# Mutating a minibinder against a Propionibacteriaceae flavodoxin family protein

The target was a flavodoxin family protein from Propionibacteriaceae.

Target sequence: MRIGIVVESYWGNTAQVAEAIAAGARQTGAQTVVWSAAQAPAQIADVDLLLVGAPTHNLKLPSSSSRRIAARRGIDVDSSGVREWIASADLSGVPSVFTFDTRVSLHSGSAAKDAAKKLKRRGAHAEQGEGFFITGDTPVLQAGEIERAKEWGSRLAC

Starting binder: GMTYLEELIFLYYYFKNLLKDLKEAFKADKDDDDVAEDYKNDIKIKKKTIKKFKKLIKKEKKK

Backbone model:
């Protein structure tokens, strides 16, 4: 089984989730590839499953203004991310997509929900997957979230 | 963990802080046509979100 993961991340938390998912899937025998959204292929091919993940900003996927705010705080960000990649990518060869996100709380909104909606509008067979919790100030993953990400990756690869 | 009221209060201040950052960034980038509309849209959404959470907090305090 081959799993591709496209991820956008600012403080590293969503990228850590993506790598944990990949590690969990590899433990179950899957092959994995992880791309940043800015470096992801315009056409995704040769995957059995695609995962698309982003941090939750403004209740939804990050925007160009979200990235400008991160850049002003000294974070090295690309000019585009998951929102823009979904809008232009060729996903016709992808049989199934799950989305994931990081978020500060249960009612903070969901980039994963927004991404799944946008992917469905592009005709992809997409479902909202897991959300992973971070702290709100200097955002770090809450305890246990890396293990939850590994467990989810393992289940996906079965 | 947080009660629902505690989460609403946390999210209210979380979104207020993000709005402050967004307004500061807009002032710096307002003449950049590539991003100016995104800033305006995000500010509008964030103001609406803050109003929503303020109402939810008021409602929850009455219980």

All structures and binding effects described here were predicted by computation, and none was measured.

## Binder helix 1 and its partners on helix 2

Step 1 made Leu18Ile in the starting design, and predicted binding was essentially unchanged. Leu18, on helix 1, had no consistent contact with the target, and isoleucine only grazed target His57. The starting design remained the current lead.

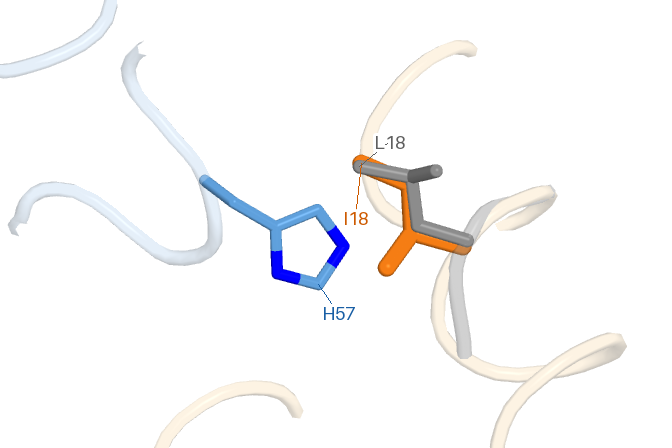
Leu18Ile beside target His57, with the old side chain in gray, the new one in orange and target residues in blue. Each close-up shows one of several predicted models, with close polar atoms joined by dashes; some don't hold up in repeat predictions, and the text doesn't count them.

In step 2, Tyr14Asp + Asp42His, the modelled interface deteriorated sharply. Tyr14 had rested against target Val104 and Gly136, while Asp42, on helix 2, had hydrogen-bonded to target Asn58, Ser63 and Ser65. The variant could not be placed reliably on the target, and either the lost ring or the lost carboxylate could have been responsible.

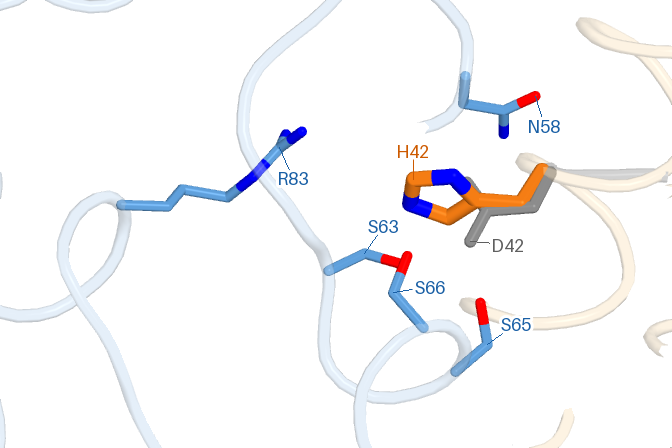
Asp42His laid onto the earlier design's pose, near target Asn58, Ser63 and Ser65.

Step 3, Leu11Gln + Ala25Tyr, made predicted binding much weaker. On helix 1, Leu11 had packed against target His107 and Ser108, and Ala25 had lightly touched target Ile69 and Arg72. No dependable binding mode emerged. A polar amide at a packing position and a bulky ring in place of a methyl group were both plausible causes.

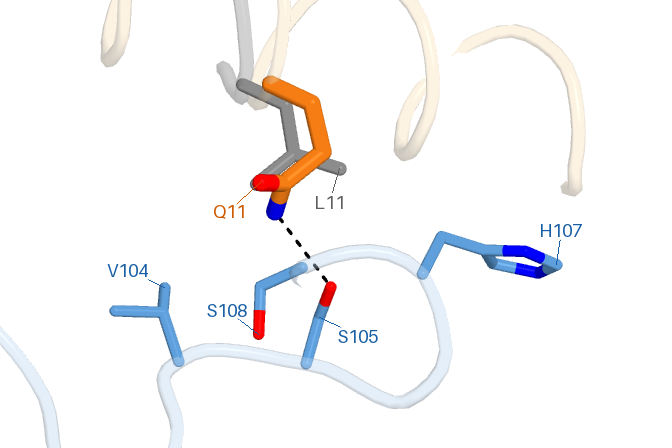
Leu11Gln with target Val104, Ser105, His107 and Ser108.

Tyr14Gln + Tyr39Leu, step 4, was computed to be strongly unfavorable. It removed one ring from target Val104 and Gly136 and another, on helix 2, from target Ser65, leaving the binder's position uncertain. Together with step 2, this suggested that Tyr14 mattered, although neither step changed it alone.

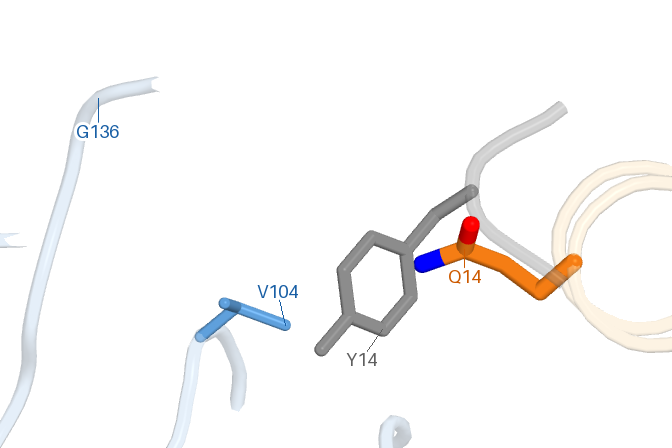
Tyr14Gln with target Val104 and Gly136.

Step 5 tried Glu7Leu, and predicted binding was far weaker. Glu7, early in helix 1, had packed against and hydrogen-bonded to target Ser105 and His107, and also bonded to the backbone of target Leu106 and His107. A leucine side chain cannot make such bonds, which may explain why no convincing complex was found.

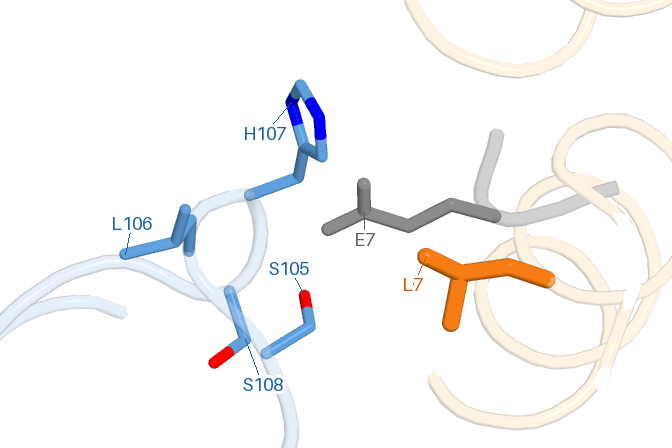
Glu7Leu beside the target loop from Ser105 to Ser108.

Step 6 combined Gly1Ser + Leu18Thr + Ala25Ser + Val35Pro, and the modelled interface held about level. The binder sat differently, with Ser25 hydrogen-bonded to target Ser65 and Thr18 brushing target Asn58. On helix 2, Pro35 lost valine's packing against target Arg68, while position 1 stayed out of contact. These mutations were not carried forward.

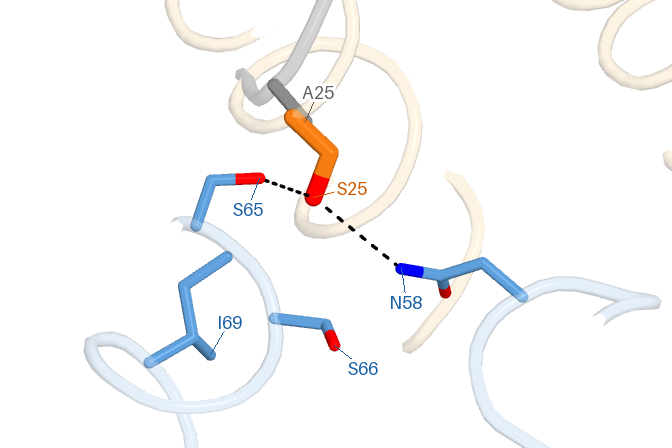
Ala25Ser, with the old binder laid onto the new pose, near target Asn58, Ser65, Ser66 and Ile69.

With Leu11Asn in step 7, the modelled interface deteriorated severely. Leucine's packing against target His107 and Ser108 gave way to a complex too uncertain to interpret. As a lone mutation, this implicated position 11 directly, and asparagine was probably too short and polar to cover that surface.

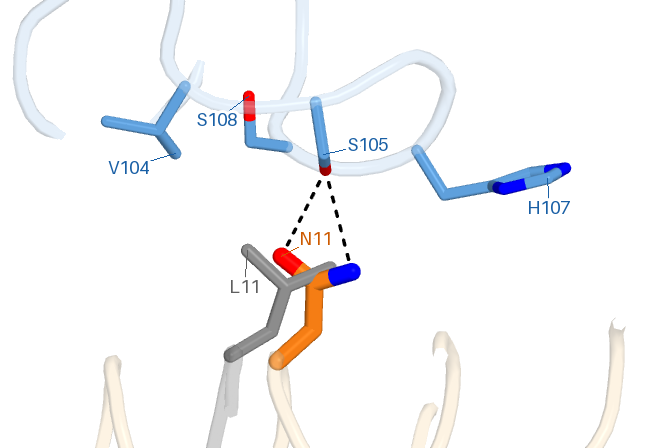
Leu11Asn with target Val104, Ser105, His107 and Ser108.

## Binder helix 2 and the target from Asn58 to Arg68

In step 8, Val35Thr + Lys46Ala, predicted binding became much stronger, and the variant became the current lead. Thr35 packed against target Arg68 as valine had, whereas Ala46 gave up lysine's hydrogen bond to target Asn58 and only skimmed it. Binder Phe15 and Leu18 now packed against that asparagine, and binder Asp21 traded a salt bridge with target Arg73 for contact with target Ile69. Removing the long lysine may have let helix 1 settle around Asn58, but the two mutations were not tested separately.

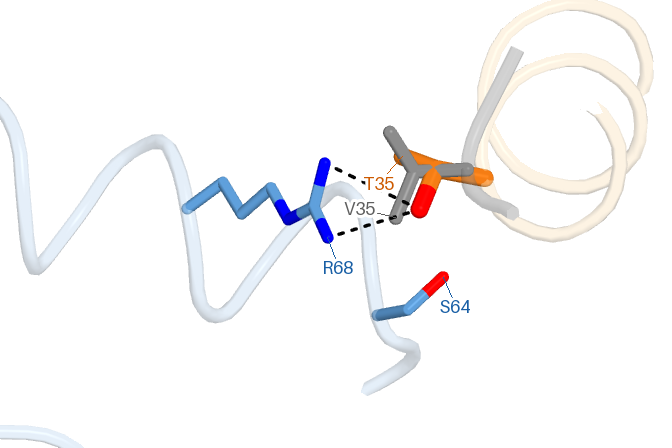
Val35Thr with target Ser64 and Arg68.

Step 9, Asp42Thr, was computed to be highly unfavorable. In the current lead, Asp42 hydrogen-bonded to target Asn58, Ser63 and Ser65 and formed a salt bridge with target Lys60. Threonine kept a backbone hydrogen bond with Asn58 and the bond to Ser65, but lost Ser63 and Lys60. Binder Ile45 also came away from target Asn58 and Leu59. New hydrogen bonds from binder Asp38 did not compensate, suggesting that this site needed a carboxylate able to serve several partners.

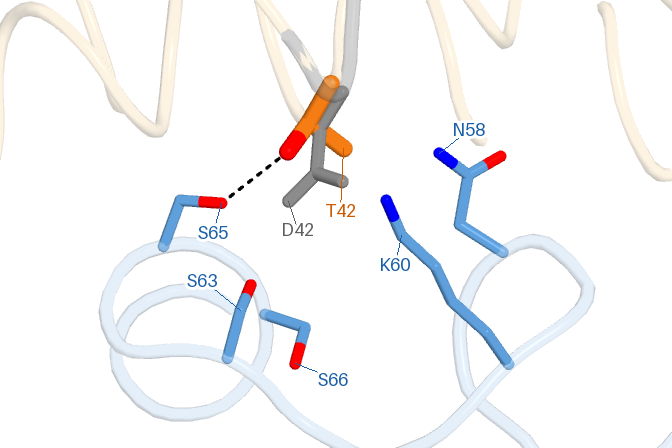
Asp42Thr among target Asn58, Lys60, Ser63 and Ser65.

Asp29Asn + Asp38His, step 10, left predicted binding much weaker. Neutralizing Asp29, in the loop between the binder's helices, removed its salt bridge with target Arg68. His38 lost aspartate's hydrogen bonds to the side chain and backbone of target Ser64, and binder Asp42 lost a bond to target Asn58. Either missing acid could have accounted for the decline.

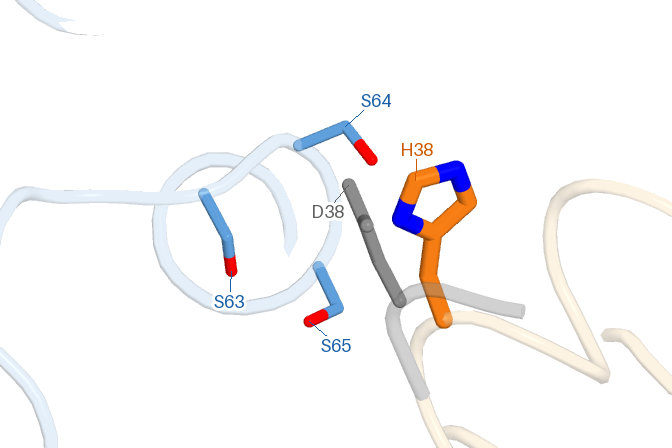
Asp38His with target Ser63, Ser64 and Ser65.

## The target loop around His107

Step 11 introduced Leu11Tyr, and the modelled interface deteriorated greatly. Tyrosine hydrogen-bonded to target Ser105 and packed against it and His107, but lacked leucine's contact with target Ser108. Meanwhile, binder Glu7 lost its hold on Ser105, and binder Tyr4 left His107. The larger ring seemed to gain its contacts at its neighbors' expense.

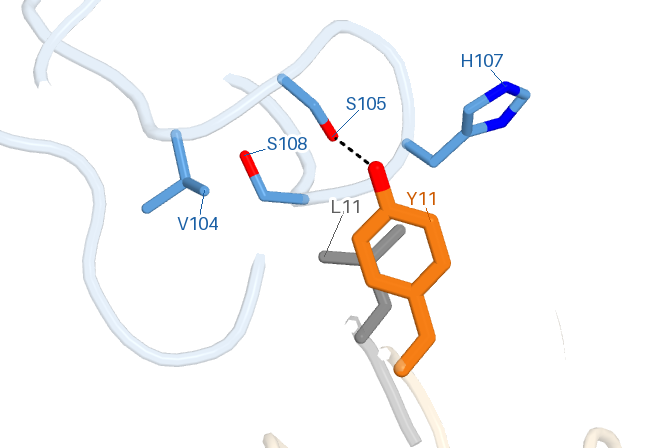
Leu11Tyr with target Val104, Ser105, His107 and Ser108.

Step 12 introduced Tyr4Pro, and the modelled interface improved, making this the current lead. Proline gave up tyrosine's packing against target His107, and binder Glu7 lost its hydrogen bonds to that residue. The gains lay elsewhere: binder Leu18 met target His57, binder Tyr39 reached target Arg68, and binder Asp38 formed a salt bridge with target Arg83. Proline is often tolerated in a helix's first turn and may have let the binder reseat, though the local contacts did not explain the gain.

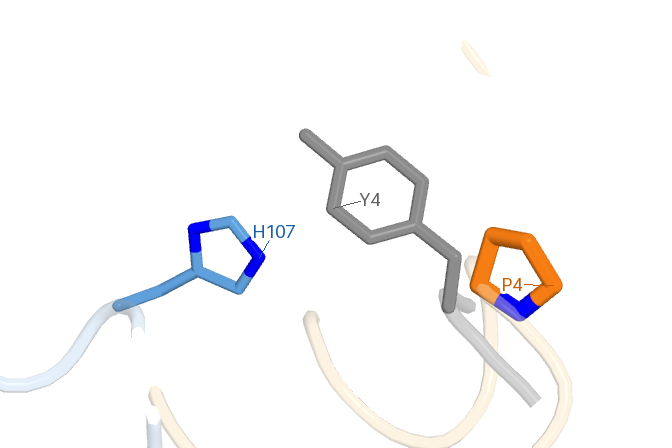
Tyr4Pro beside target His107.

## The target helix around Arg68 and the nearby loops

Glu24Trp, step 13, was computed to be very unfavorable. Glu24, on helix 1, had only brushed target Arg72, and tryptophan found no lasting partner, while binder Asp29 gained a salt bridge with that arginine. Losing a negative charge near a basic surface might have mattered, but the contacts did not account for so large an effect.

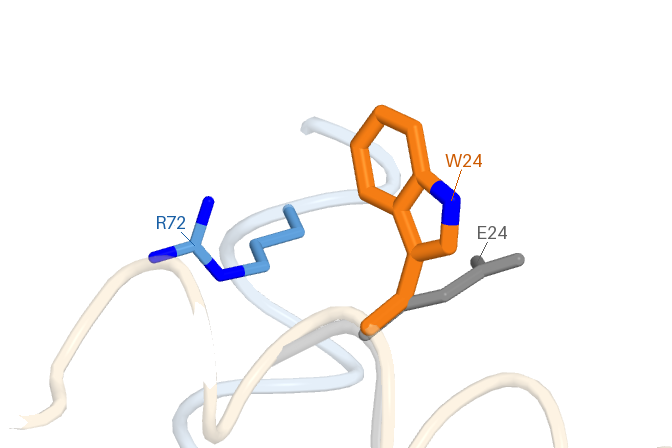
Glu24Trp beside target Arg72.

Step 14, Glu7Gln, left predicted binding about the same and was not kept. Glutamate's remaining hydrogen bond, to target Ser105, gave way to a light touch on target His107. The contrast with step 5 could reflect glutamine's polarity, or the smaller role Glu7 had played since step 12.

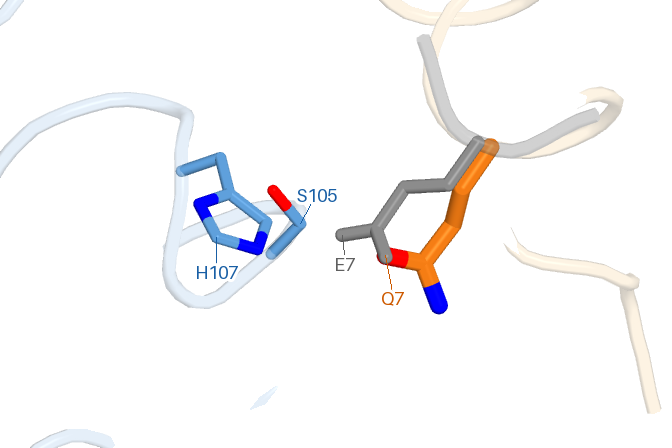
Glu7Gln with target Ser105 and His107.

After Tyr39Gln in step 15, predicted binding was weaker. Tyrosine had lain against target Ser65 and Arg68, whereas glutamine scarcely reached Ser65. New packing between binder Asp29 and Arg68 did not make up for it, and a broad ring probably covered this helix better than a flexible amide.

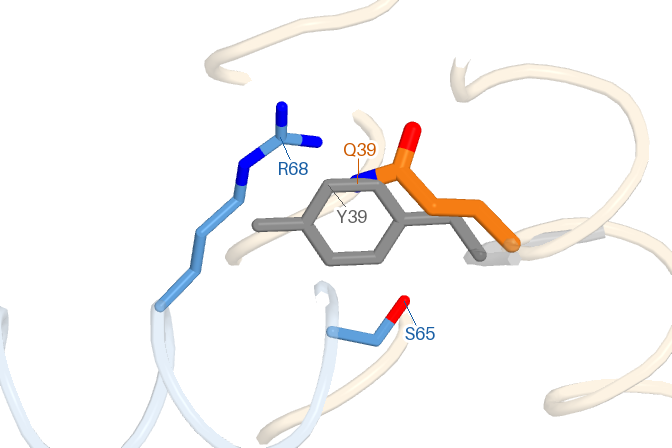
Tyr39Gln with target Ser65 and Arg68.

Thr35Asp, step 16, was computed to be roughly neutral, so the current lead stood. Threonine by then packed against target Ser64, and aspartate instead hydrogen-bonded to it and formed a salt bridge with target Arg68. Those bonds may only have repaid the cost of taking water away from a charged group.

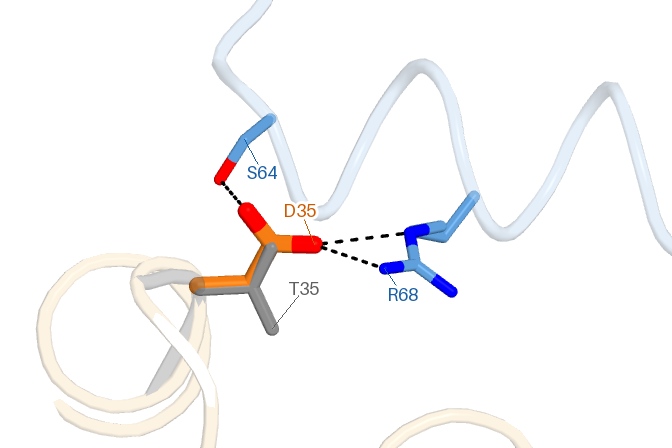
Thr35Asp with target Ser64 and Arg68.

## The target's His57 and Asn58 and the interface rim

Step 17 combined Glu7Leu + Leu18Lys + Asp32Phe + Phe53Tyr, and the modelled interface deteriorated markedly. Leu7 lost the bond to target Ser105, Lys18 lost the packing against target His57 and Asn58, and Phe32, in the binder's loop, lost a salt bridge with target Arg68. On helix 2, Tyr53 turned a faint contact with target His107 into a hydrogen bond to its backbone, but binder Leu11, Asp21 and Tyr39 each shed a packing contact. No single mutation could be blamed.

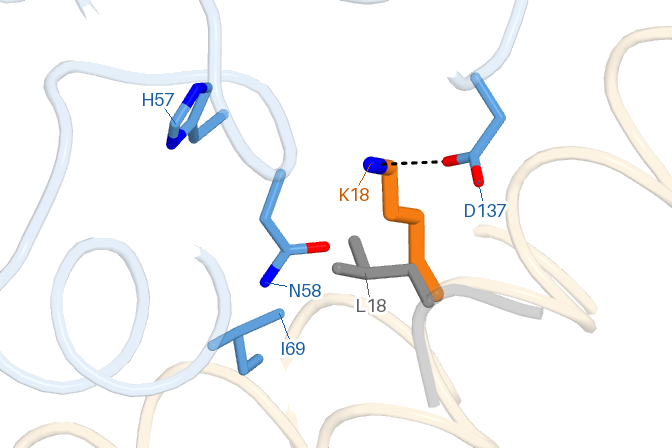
Leu18Lys with target His57, Asn58, Ile69 and Asp137.

In step 18, Asp34Ala + Asn41Thr + Lys61Arg + Lys62Ala, predicted binding hardly moved, and the set was not kept. These helix 2 positions had little to lose. Residue 34 grazed target Ser64 before and after, residue 41 dropped a marginal contact with target Lys60, and residues 61 and 62 stayed clear of the target.

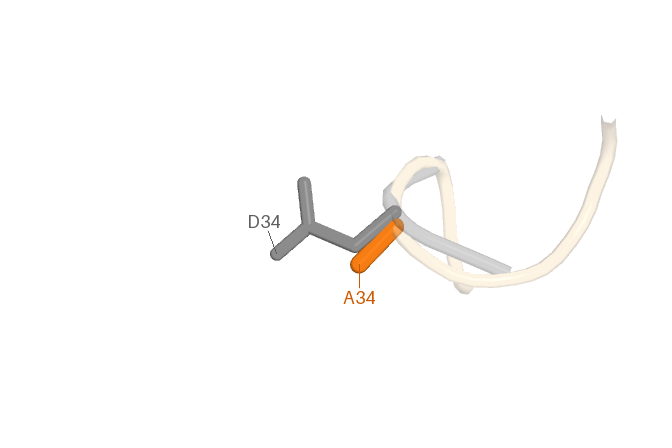
Asp34Ala, with no target residue close enough to be drawn.

Step 19, Leu18Ile + Asp34Ala + Tyr39Phe + Lys52Arg, was computed to be favorable and gave the new current lead. Ile18 kept the packing against target Asn58 but not His57, and Phe39 covered target Ser65 and Arg68 as tyrosine had, suggesting that the hydroxyl was dispensable. Ala34 still only grazed target Ser64, and position 52 on helix 2 remained unengaged. Binder Phe15 gained packing against target Ser108, perhaps through a subtle shift, but the benefit could not be assigned to one mutation.

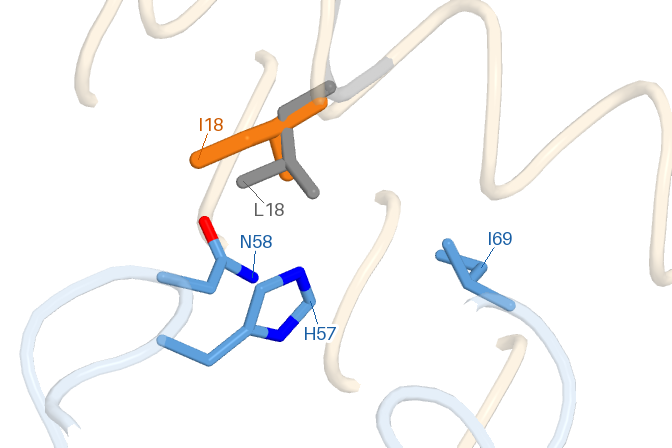
Leu18Ile with target His57, Asn58 and Ile69.

## The whole interface

The best design overall carried Tyr4Pro + Leu18Ile + Asp34Ala + Val35Thr + Tyr39Phe + Lys46Ala + Lys52Arg, from steps 8, 12 and 19. Its predicted binding was much stronger than the starting design's, and its interface was modelled with confidence.

Final binder: GMTPLEELIFLYYYFKNILKDLKEAFKADKDDDATAEDFKNDIKIAKKTIKRFKKLIKKEKKK

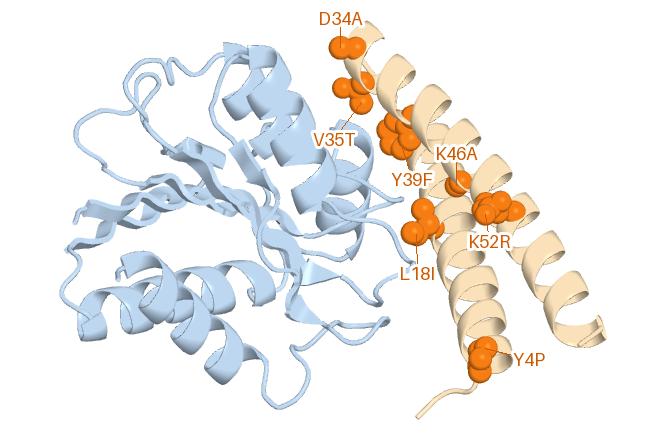
The final complex, with the target in pale blue, the binder in pale orange and side chains that differ from the start as orange spheres.

Against the target's loops, the predictions favor a largely nonpolar binder face: Phe10 and Tyr14 on target Val104, Leu11 on target His107 and Ser108, and Phe15, Ile18, Ile45 and Thr49 around target Asn58 and Leu59. Position 11 appears to need a medium-sized hydrophobic side chain, since both asparagine and tyrosine were computed to be much worse.

Along the target's serines and basic residues, they favor binder acids: Asp42 for target Lys60, Ser63 and Ser65, Asp38 for target Ser64 and Arg83, and loop residues Asp29 and Asp31 for target Arg68. Of these, Asp42 has the most direct support. They also favor an aromatic ring at binder position 39, proline at 4, and Thr35 together with a small residue at 46.

The predictions argue against removing those acids, placing tryptophan at 24, or putting leucine at 7, where glutamine was tolerated. Less certainly, they disfavor replacing the ring at 14 or putting lysine at 18. An added hydrogen bond or salt bridge did not by itself mean stronger predicted binding, so each new contact is best weighed against those it displaces.